Designing a minibinder for a nuclear transport factor 2 family protein

The target is a nuclear transport factor 2 family protein from Actinomycetota, or possibly one domain of it. The site spans several strands and their neighbouring loops, faced by two helices of a 65-residue binder. All structures and outcomes here are computed, not measured.

Target sequence: MSEELQRIEEEWAAAVAASDVQAAGRILADDFVLTSSGGVSEHMPRDEWLAALTALDTRSLECADVYARELGDVAVVRARLRWEATMGDRDLSGEYLVADVFQRDGGRWKAAWRISTRLP

Starting binder: SLRDFDFRTIALAIIRVLGEGLDNPEEVAEFVKDFARGFSRKFGEDPSSLVRFFLELLKKRKEEE

Each round makes substitutions in the template, the best binder so far. Substituted residues are always the binder's, and the partners they touch are the target's.

1. Val17 rests against target Tyr67, Arg69, Val76 and Arg78, Gly21 grazes Arg78 and Arg80, and Glu27 forms a salt bridge with Arg80. Does a variant with p.Val17Asn, p.Gly21Ala and p.Glu27Gln bind more tightly than the template? Prediction: No; binding is weaker. Asn17 and Ala21 add hydrogen bonds, but Gln27 loses the salt bridge. The new bonds may not repay the lost charge pair and reduced nonpolar packing at position 17.

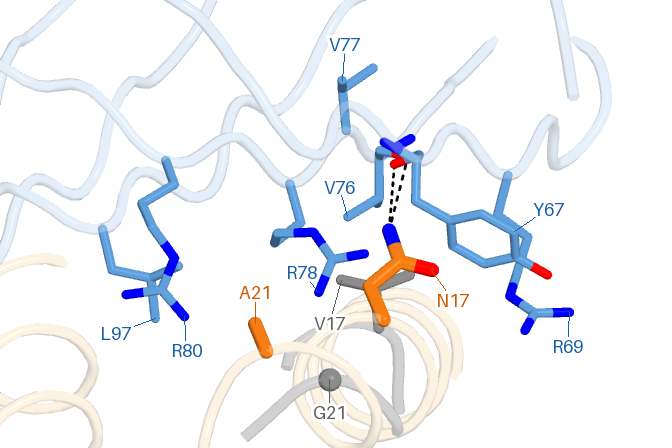
Binder p.Val17Asn and p.Gly21Ala near target Tyr67, Val76, Arg78 and Arg80, with old side chains gray, new ones orange and target residues blue. In every panel, a dashed line is a polar contact in that particular model; the text counts only contacts that most of the models share.

2. Phe31 lies on target Leu97, Ala99 and Ile115, while Arg37 hydrogen-bonds to the backbone of Ser36 and Glu42. Do p.Phe31Tyr and p.Arg37Ile improve or worsen binding? Prediction: They worsen it greatly. Tyr31 trades Leu97 for Thr117, and Ile37 finds no lasting partner. A hydroxyl may suit this nonpolar patch poorly, though the lost contacts at position 37 could also matter.

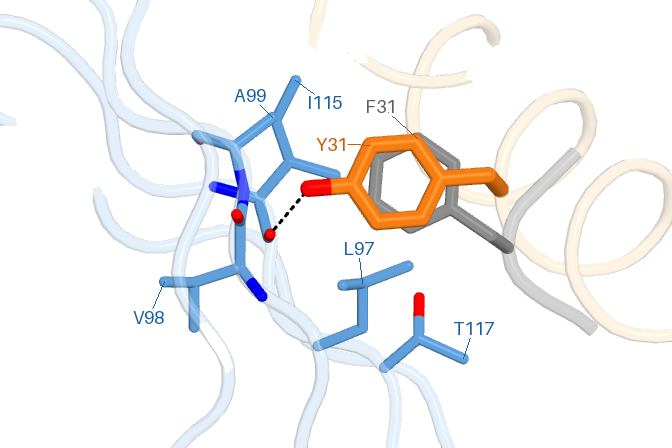
Binder p.Phe31Tyr near target Leu97, Ala99, Ile115 and Thr117.

3. Leu22 touches target Leu97, Phe39 skims Trp113, and Arg41 leans on His43. Is complex formation favoured or disfavoured by p.Leu22Phe, p.Phe39Leu and p.Arg41Lys? Prediction: Strongly disfavoured. Phe22 adds target Arg78, Leu39 meets Trp113, and Lys41 leaves His43 to pair with Glu42. Binder Leu18 and Lys42 lose some packing, but the contacts hardly explain so large a decline.

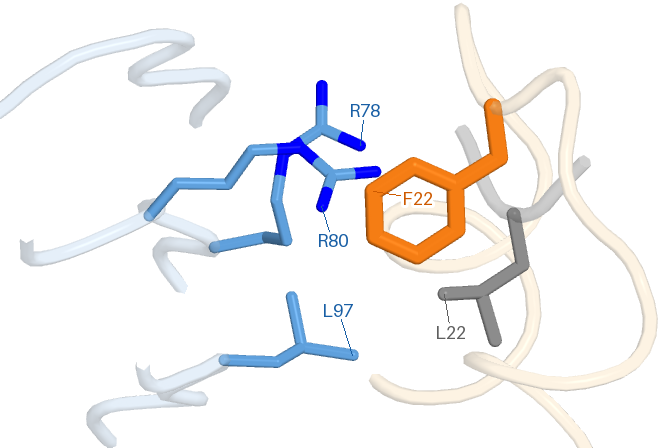
Binder p.Leu22Phe near target Arg78, Arg80 and Leu97.

4. Ile14 nestles among target Val76, Val101 and Trp113, and Asp34 hydrogen-bonds to Ser37 and Thr117. How would binding shift with p.Ile14Val and p.Asp34Gln? Prediction: It would likely weaken sharply. No reliable bound arrangement emerges, so the new contacts are unknown. Shortening a nonpolar anchor while lengthening a hydrogen-bonding side chain may spoil the fit of both helices.

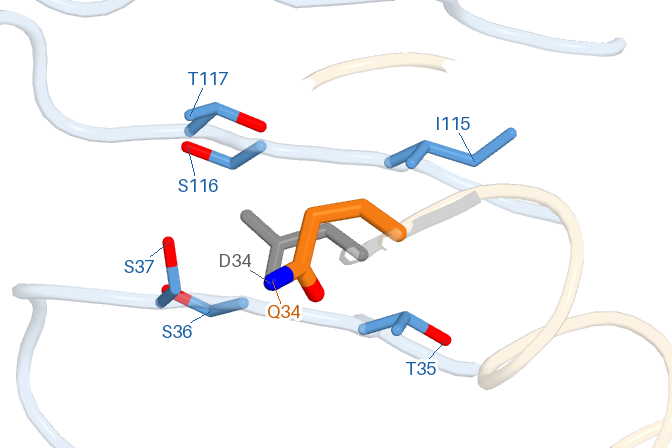
Binder p.Asp34Gln near target Thr35, Ser37 and Thr117.

5. Leu22 contacts target Leu97, Glu27 pairs with Arg80, and Asp34 bonds to Ser37 and Thr117. Would p.Leu22Gln, p.Glu27Ala and p.Asp34Leu be worth keeping? Prediction: No, binding declines. Gln22 and Ala27 largely disengage, while Leu34 spreads over target Thr35, Ser36, Ser37, Glu42 and Ile115. That packing, even with a new salt bridge from binder Asp23 to target Arg78, apparently cannot replace what is lost.

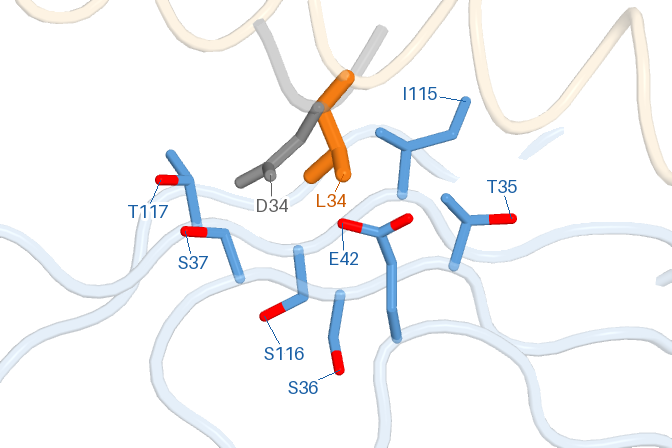
Binder p.Asp34Leu near target Thr35, Ser37, Glu42 and Thr117.

6. Phe5 covers target Leu71 and Val74, Ile14 meets Val76, Val101 and Trp113, and Glu27 pairs with Arg80. Does a variant with p.Phe5Ile, p.Ile14Leu and p.Glu27Leu bind more tightly? Prediction: No; binding is much weaker. Ile5 keeps only Val74, Leu14 only Val76, and Leu27 touches Leu119 without a salt bridge. Nonpolar character alone seems insufficient; shape and charge probably count too.

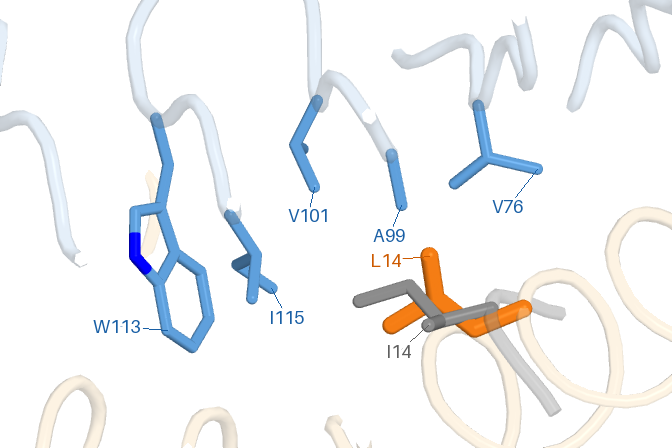
Binder p.Ile14Leu near target Val76, Val101 and Trp113.

7. Arg3 has no stable partner, Ile14 sits among target Val76, Val101 and Trp113, and Glu20 brushes Arg78. Do p.Arg3Val, p.Ile14Met and p.Glu20Arg improve or worsen binding? Prediction: They worsen it markedly. Val3 stays free, Arg20 reaches target Tyr67, and Met14 exchanges Val101 and Trp113 for Ile115. Flexible methionine may fill this space less well than branched isoleucine.

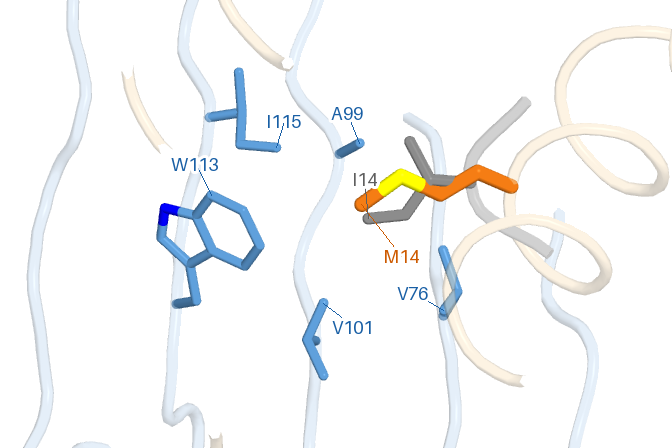
Binder p.Ile14Met near target Val76, Val101, Trp113 and Ile115.

8. Thr9 grazes target Leu71, and Leu18 presses on Arg78 and Leu97. Is complex formation favoured or disfavoured by p.Thr9Glu and p.Leu18Ala? Prediction: Favoured. Both substitutions enter the template. Glu9 and Ala18 make only glancing contact, yet the backbone of binder Gly21 now hydrogen-bonds to target Arg80, and binder Leu2 and Phe5 gain packing. Less bulk at position 18 may let the first helix settle better, although neither substitution is tested alone.

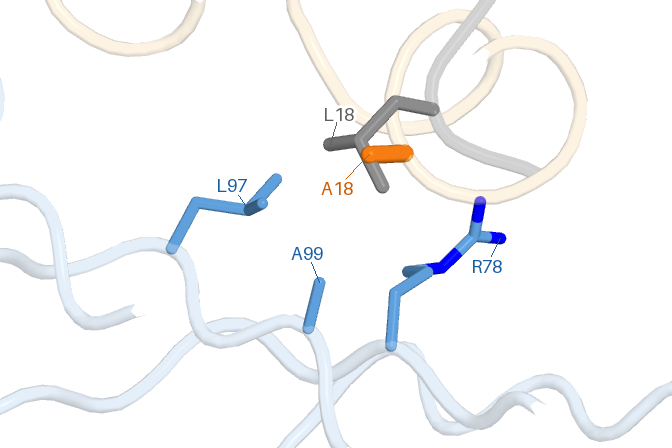
Binder p.Leu18Ala near target Arg78, Leu97 and Ala99.

9. Arg37 bonds to the target backbone and pairs with Glu42, Phe39 skims Trp113, and Lys42 lies against that same ring. How would binding shift with p.Arg37Leu, p.Phe39Ser and p.Lys42Ile? Prediction: It would probably strengthen. All three join the template. Leu37 fits against target Thr35 and Glu42, Ile42 spans Val33 and Trp113, and Ser39 remains marginal. Nonpolar side chains that actually reach this surface may serve better than flexible charged ones, but the credit belongs to the set.

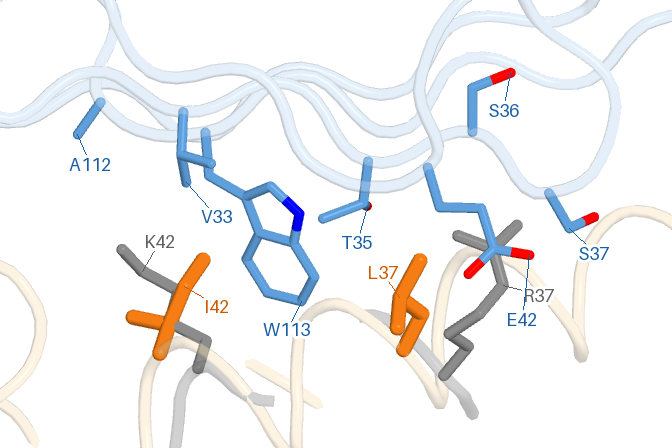
Binder p.Arg37Leu and p.Lys42Ile near target Val33, Thr35, Glu42 and Trp113.

10. Phe5 now covers target Asp73, Val74 and Gln103, and Arg41 leans on His43. Would p.Phe5Val and p.Arg41Lys be worth keeping? Prediction: No, binding declines. Lys41 retains His43, but Val5 reaches only Val74. Valine is probably too small to cover the same surface as the ring.

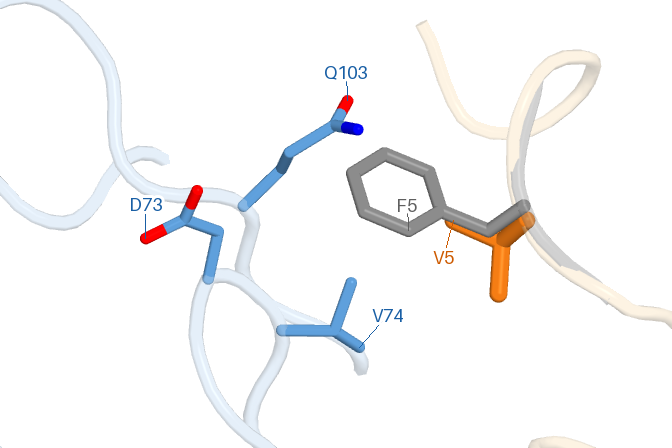
Binder p.Phe5Val near target Asp73, Val74 and Gln103.

11. Val17 contacts target Tyr67, Arg69 and Val76 through Arg78, while Leu37 meets Thr35 and Glu42. Does a variant with p.Val17Leu and p.Leu37Arg bind more tightly? Prediction: No; binding is weaker. Leu17 keeps its backbone bond but packs only against Tyr67 and Val76. Arg37 regains its salt bridge to target Glu42, while binder Glu27 loses its own. Leucine may fit position 17 less snugly than valine.

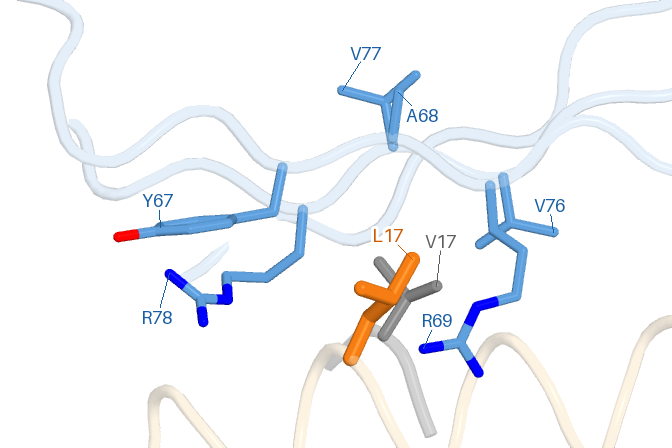
Binder p.Val17Leu near target Tyr67, Arg69, Val76 and Arg78.

12. Leu2 tucks against target Val101, Ala112 and Trp113, and Asp34 hydrogen-bonds to Thr35, Ser37 and Thr117. Do p.Leu2Phe and p.Asp34Trp improve or worsen binding? Prediction: They worsen it. Phe2 preserves the old contacts, whereas Trp34 covers the polar patch without bonding to it. The target's hydroxyl groups probably prefer a small carboxylate.

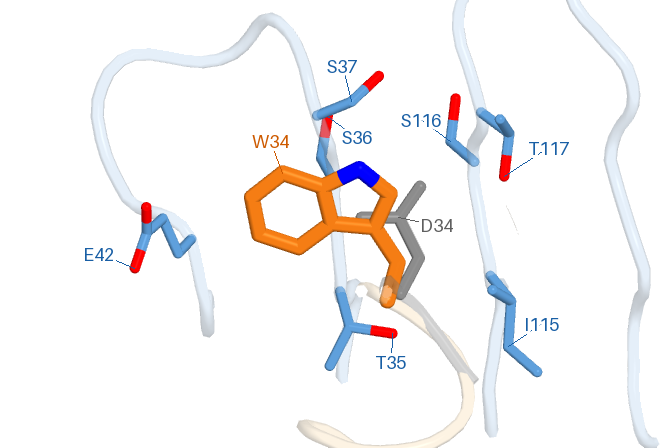
Binder p.Asp34Trp near target Ser36, Ser37, Glu42 and Thr117.

13. Arg3 is unengaged, Glu30 touches target Pro120, and Phe35 rests on Trp113 and Ile115. Is complex formation favoured or disfavoured by p.Arg3Lys, p.Glu30Ala and p.Phe35Ala? Prediction: Strongly disfavoured. Lys3 stays free, both alanines scarcely reach the target, and binder Glu27 loses its salt bridge. Removing the ring likely leaves a gap in the nonpolar interface.

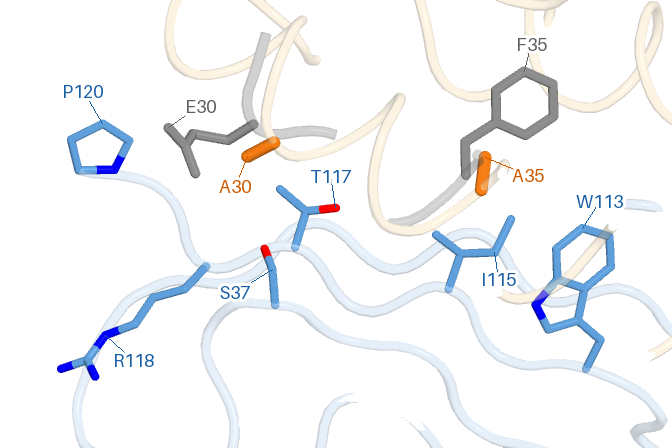
Binder p.Glu30Ala and p.Phe35Ala near target Trp113, Ile115 and Pro120.

14. Arg41 contacts target His43, and Phe43 contacts target Trp113. How would binding shift with p.Arg41Tyr and p.Phe43Ile? Prediction: It would likely weaken greatly. Tyr41 adds target Val33, but Ile43 loses its hold. The missing aromatic contact may be the larger cost, even though binder Phe7 now reaches Trp113.

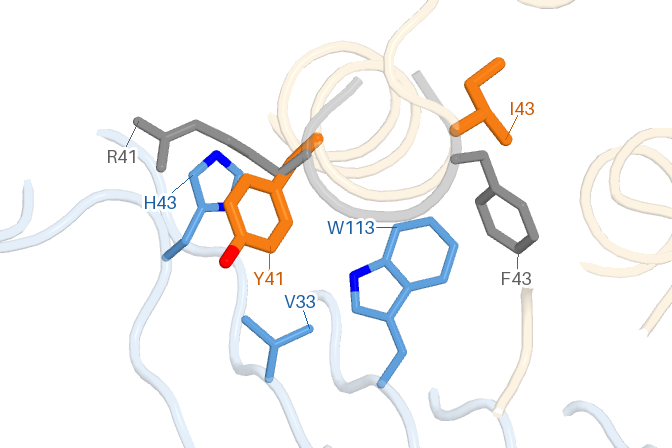
Binder p.Arg41Tyr and p.Phe43Ile near target Val33, His43 and Trp113.

15. Phe5 covers target Asp73, Val74 and Gln103, Val17 spans the strands bearing Tyr67 and Val76, and the Gly21 backbone bonds to Arg80. Would p.Phe5Val, p.Val17Leu and p.Gly21Ala be worth keeping? Prediction: No, binding declines. Ala21 gains target Arg78 and Leu97, but Val5 and Leu17 cover less, and binder Asp23 and Glu27 lose their salt bridges to Arg80. Those losses plausibly outweigh the added methyl group.

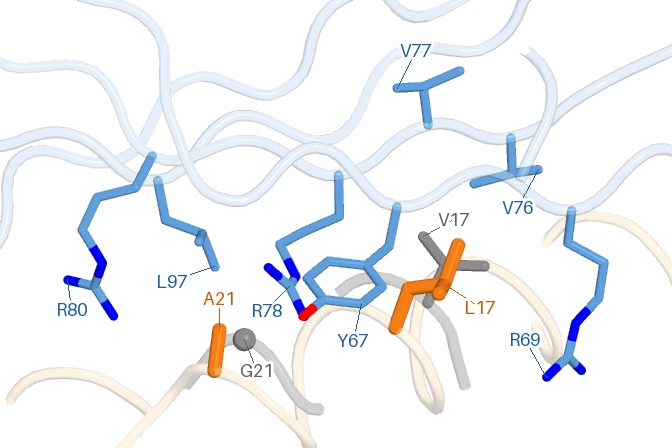
Binder p.Val17Leu and p.Gly21Ala near target Val76, Arg78, Arg80 and Leu97.

16. Leu22 sits on target Leu97, and Phe43 on Trp113. Does a variant with p.Leu22Phe and p.Phe43Trp bind more tightly? Prediction: No; binding is far weaker. Both partners are retained, and Phe22 adds target Leu119, so the contacts do not explain the result. Strain from the larger rings is one possibility.

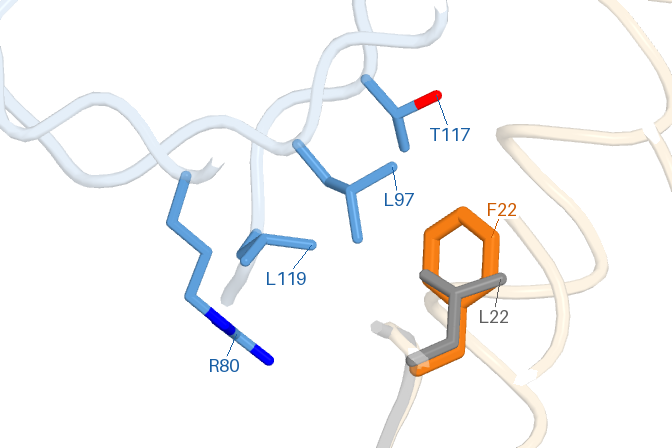
Binder p.Leu22Phe near target Arg80, Leu97 and Leu119.

17. The Ser1 and Leu2 backbones bond to target Gln103, Leu2 also meets Val101, Ala112 and Trp113, and Val17 lies by Tyr67 and Val76. Do p.Ser1His, p.Leu2Asn and p.Val17Glu improve or worsen binding? Prediction: They worsen it severely. The binder docks differently, with His1 and Asn2 detached and Glu17 paired with target Arg78 and Arg80. Making two nonpolar anchors polar probably undermines the original arrangement.

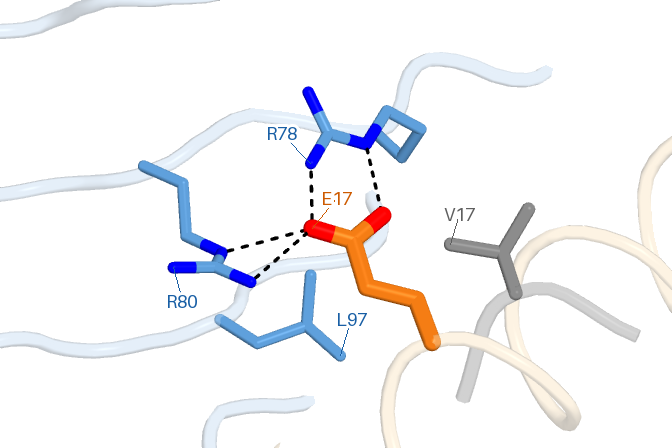
Binder p.Val17Glu near target Arg78, Arg80 and Leu97, with the old binder overlaid on the new pose.

18. Glu9 grazes target Leu71, Ile10 meets Val74 and Val101, and Ile42 spans Val33 and Trp113. Is complex formation favoured or disfavoured by p.Glu9Leu, p.Ile10Met and p.Ile42Glu? Prediction: Strongly disfavoured. The binder shifts, and none of the new residues holds a lasting contact. A carboxylate likely suits the surface around target Trp113 poorly, and methionine may not reproduce isoleucine's fit.

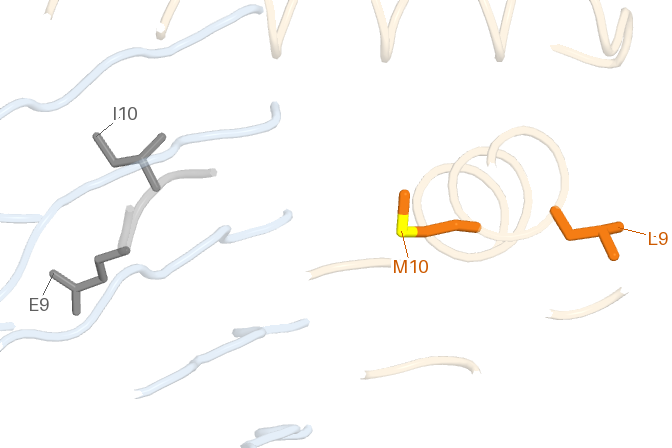
Binder p.Ile10Met and p.Glu9Leu, with the old binder overlaid on the new pose and no target residue near enough to draw.

19. Ala18 lightly brushes target Arg78, Leu97 and Ala99, as Gly38 does Thr35 and Trp113. How would binding shift with p.Ala18Leu and p.Gly38Ala? Prediction: It would likely weaken sharply. Leu18 presses on Leu97 and Ala38 on Thr35 and Trp113, but binder Ile10 loses its packing and binder Leu2 its backbone bond. Added bulk may prop the helices away from the strands.

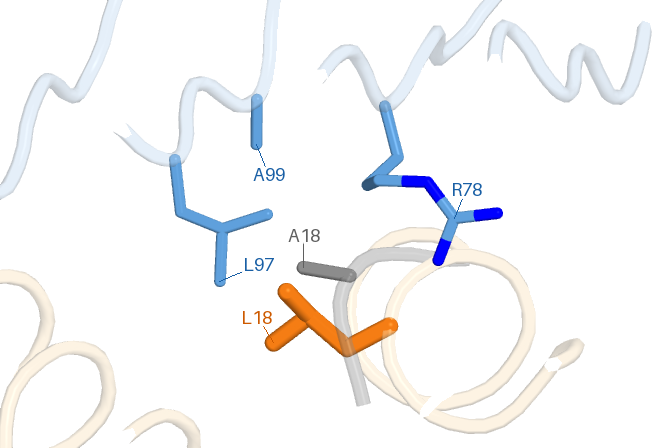
Binder p.Ala18Leu near target Arg78, Leu97 and Ala99.

The best design is the template from round 9, carrying p.Thr9Glu, p.Leu18Ala, p.Arg37Leu, p.Phe39Ser and p.Lys42Ile. It is predicted to bind far better than the starting binder, and its interface is modelled with confidence.

Final binder: SLRDFDFREIALAIIRVAGEGLDNPEEVAEFVKDFALGSSRIFGEDPSSLVRFFLELLKKRKEEE

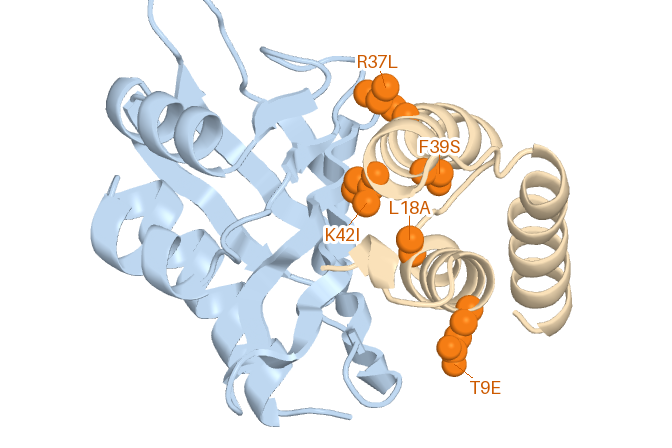
The whole final complex, with the target pale blue, the binder pale orange and side chains that differ from the start as orange spheres.

What, then, does this target want? The predictions favour closely fitted nonpolar side chains across its strands: binder Leu2 and Phe5 in the opening loop, branched Ile10, Ile14 and Val17 on the first helix, Leu22 in the following loop, and Phe31, Phe35, Leu37, Ile42 and Phe43 on the second helix. They also favour acidic partners for the polar patches, with binder Asp34 at target Ser37 and Thr117, and binder Asp23 and Glu27 at target Arg80. Small residues appear preferable at binder positions 18 and 38.

The predictions argue against reshaping the branched anchors or making them polar, shrinking the interface phenylalanines, enlarging binder residues 22 and 43, or trading the paired carboxylates for extra packing. Because every round combines substitutions, each single-position preference remains an inference.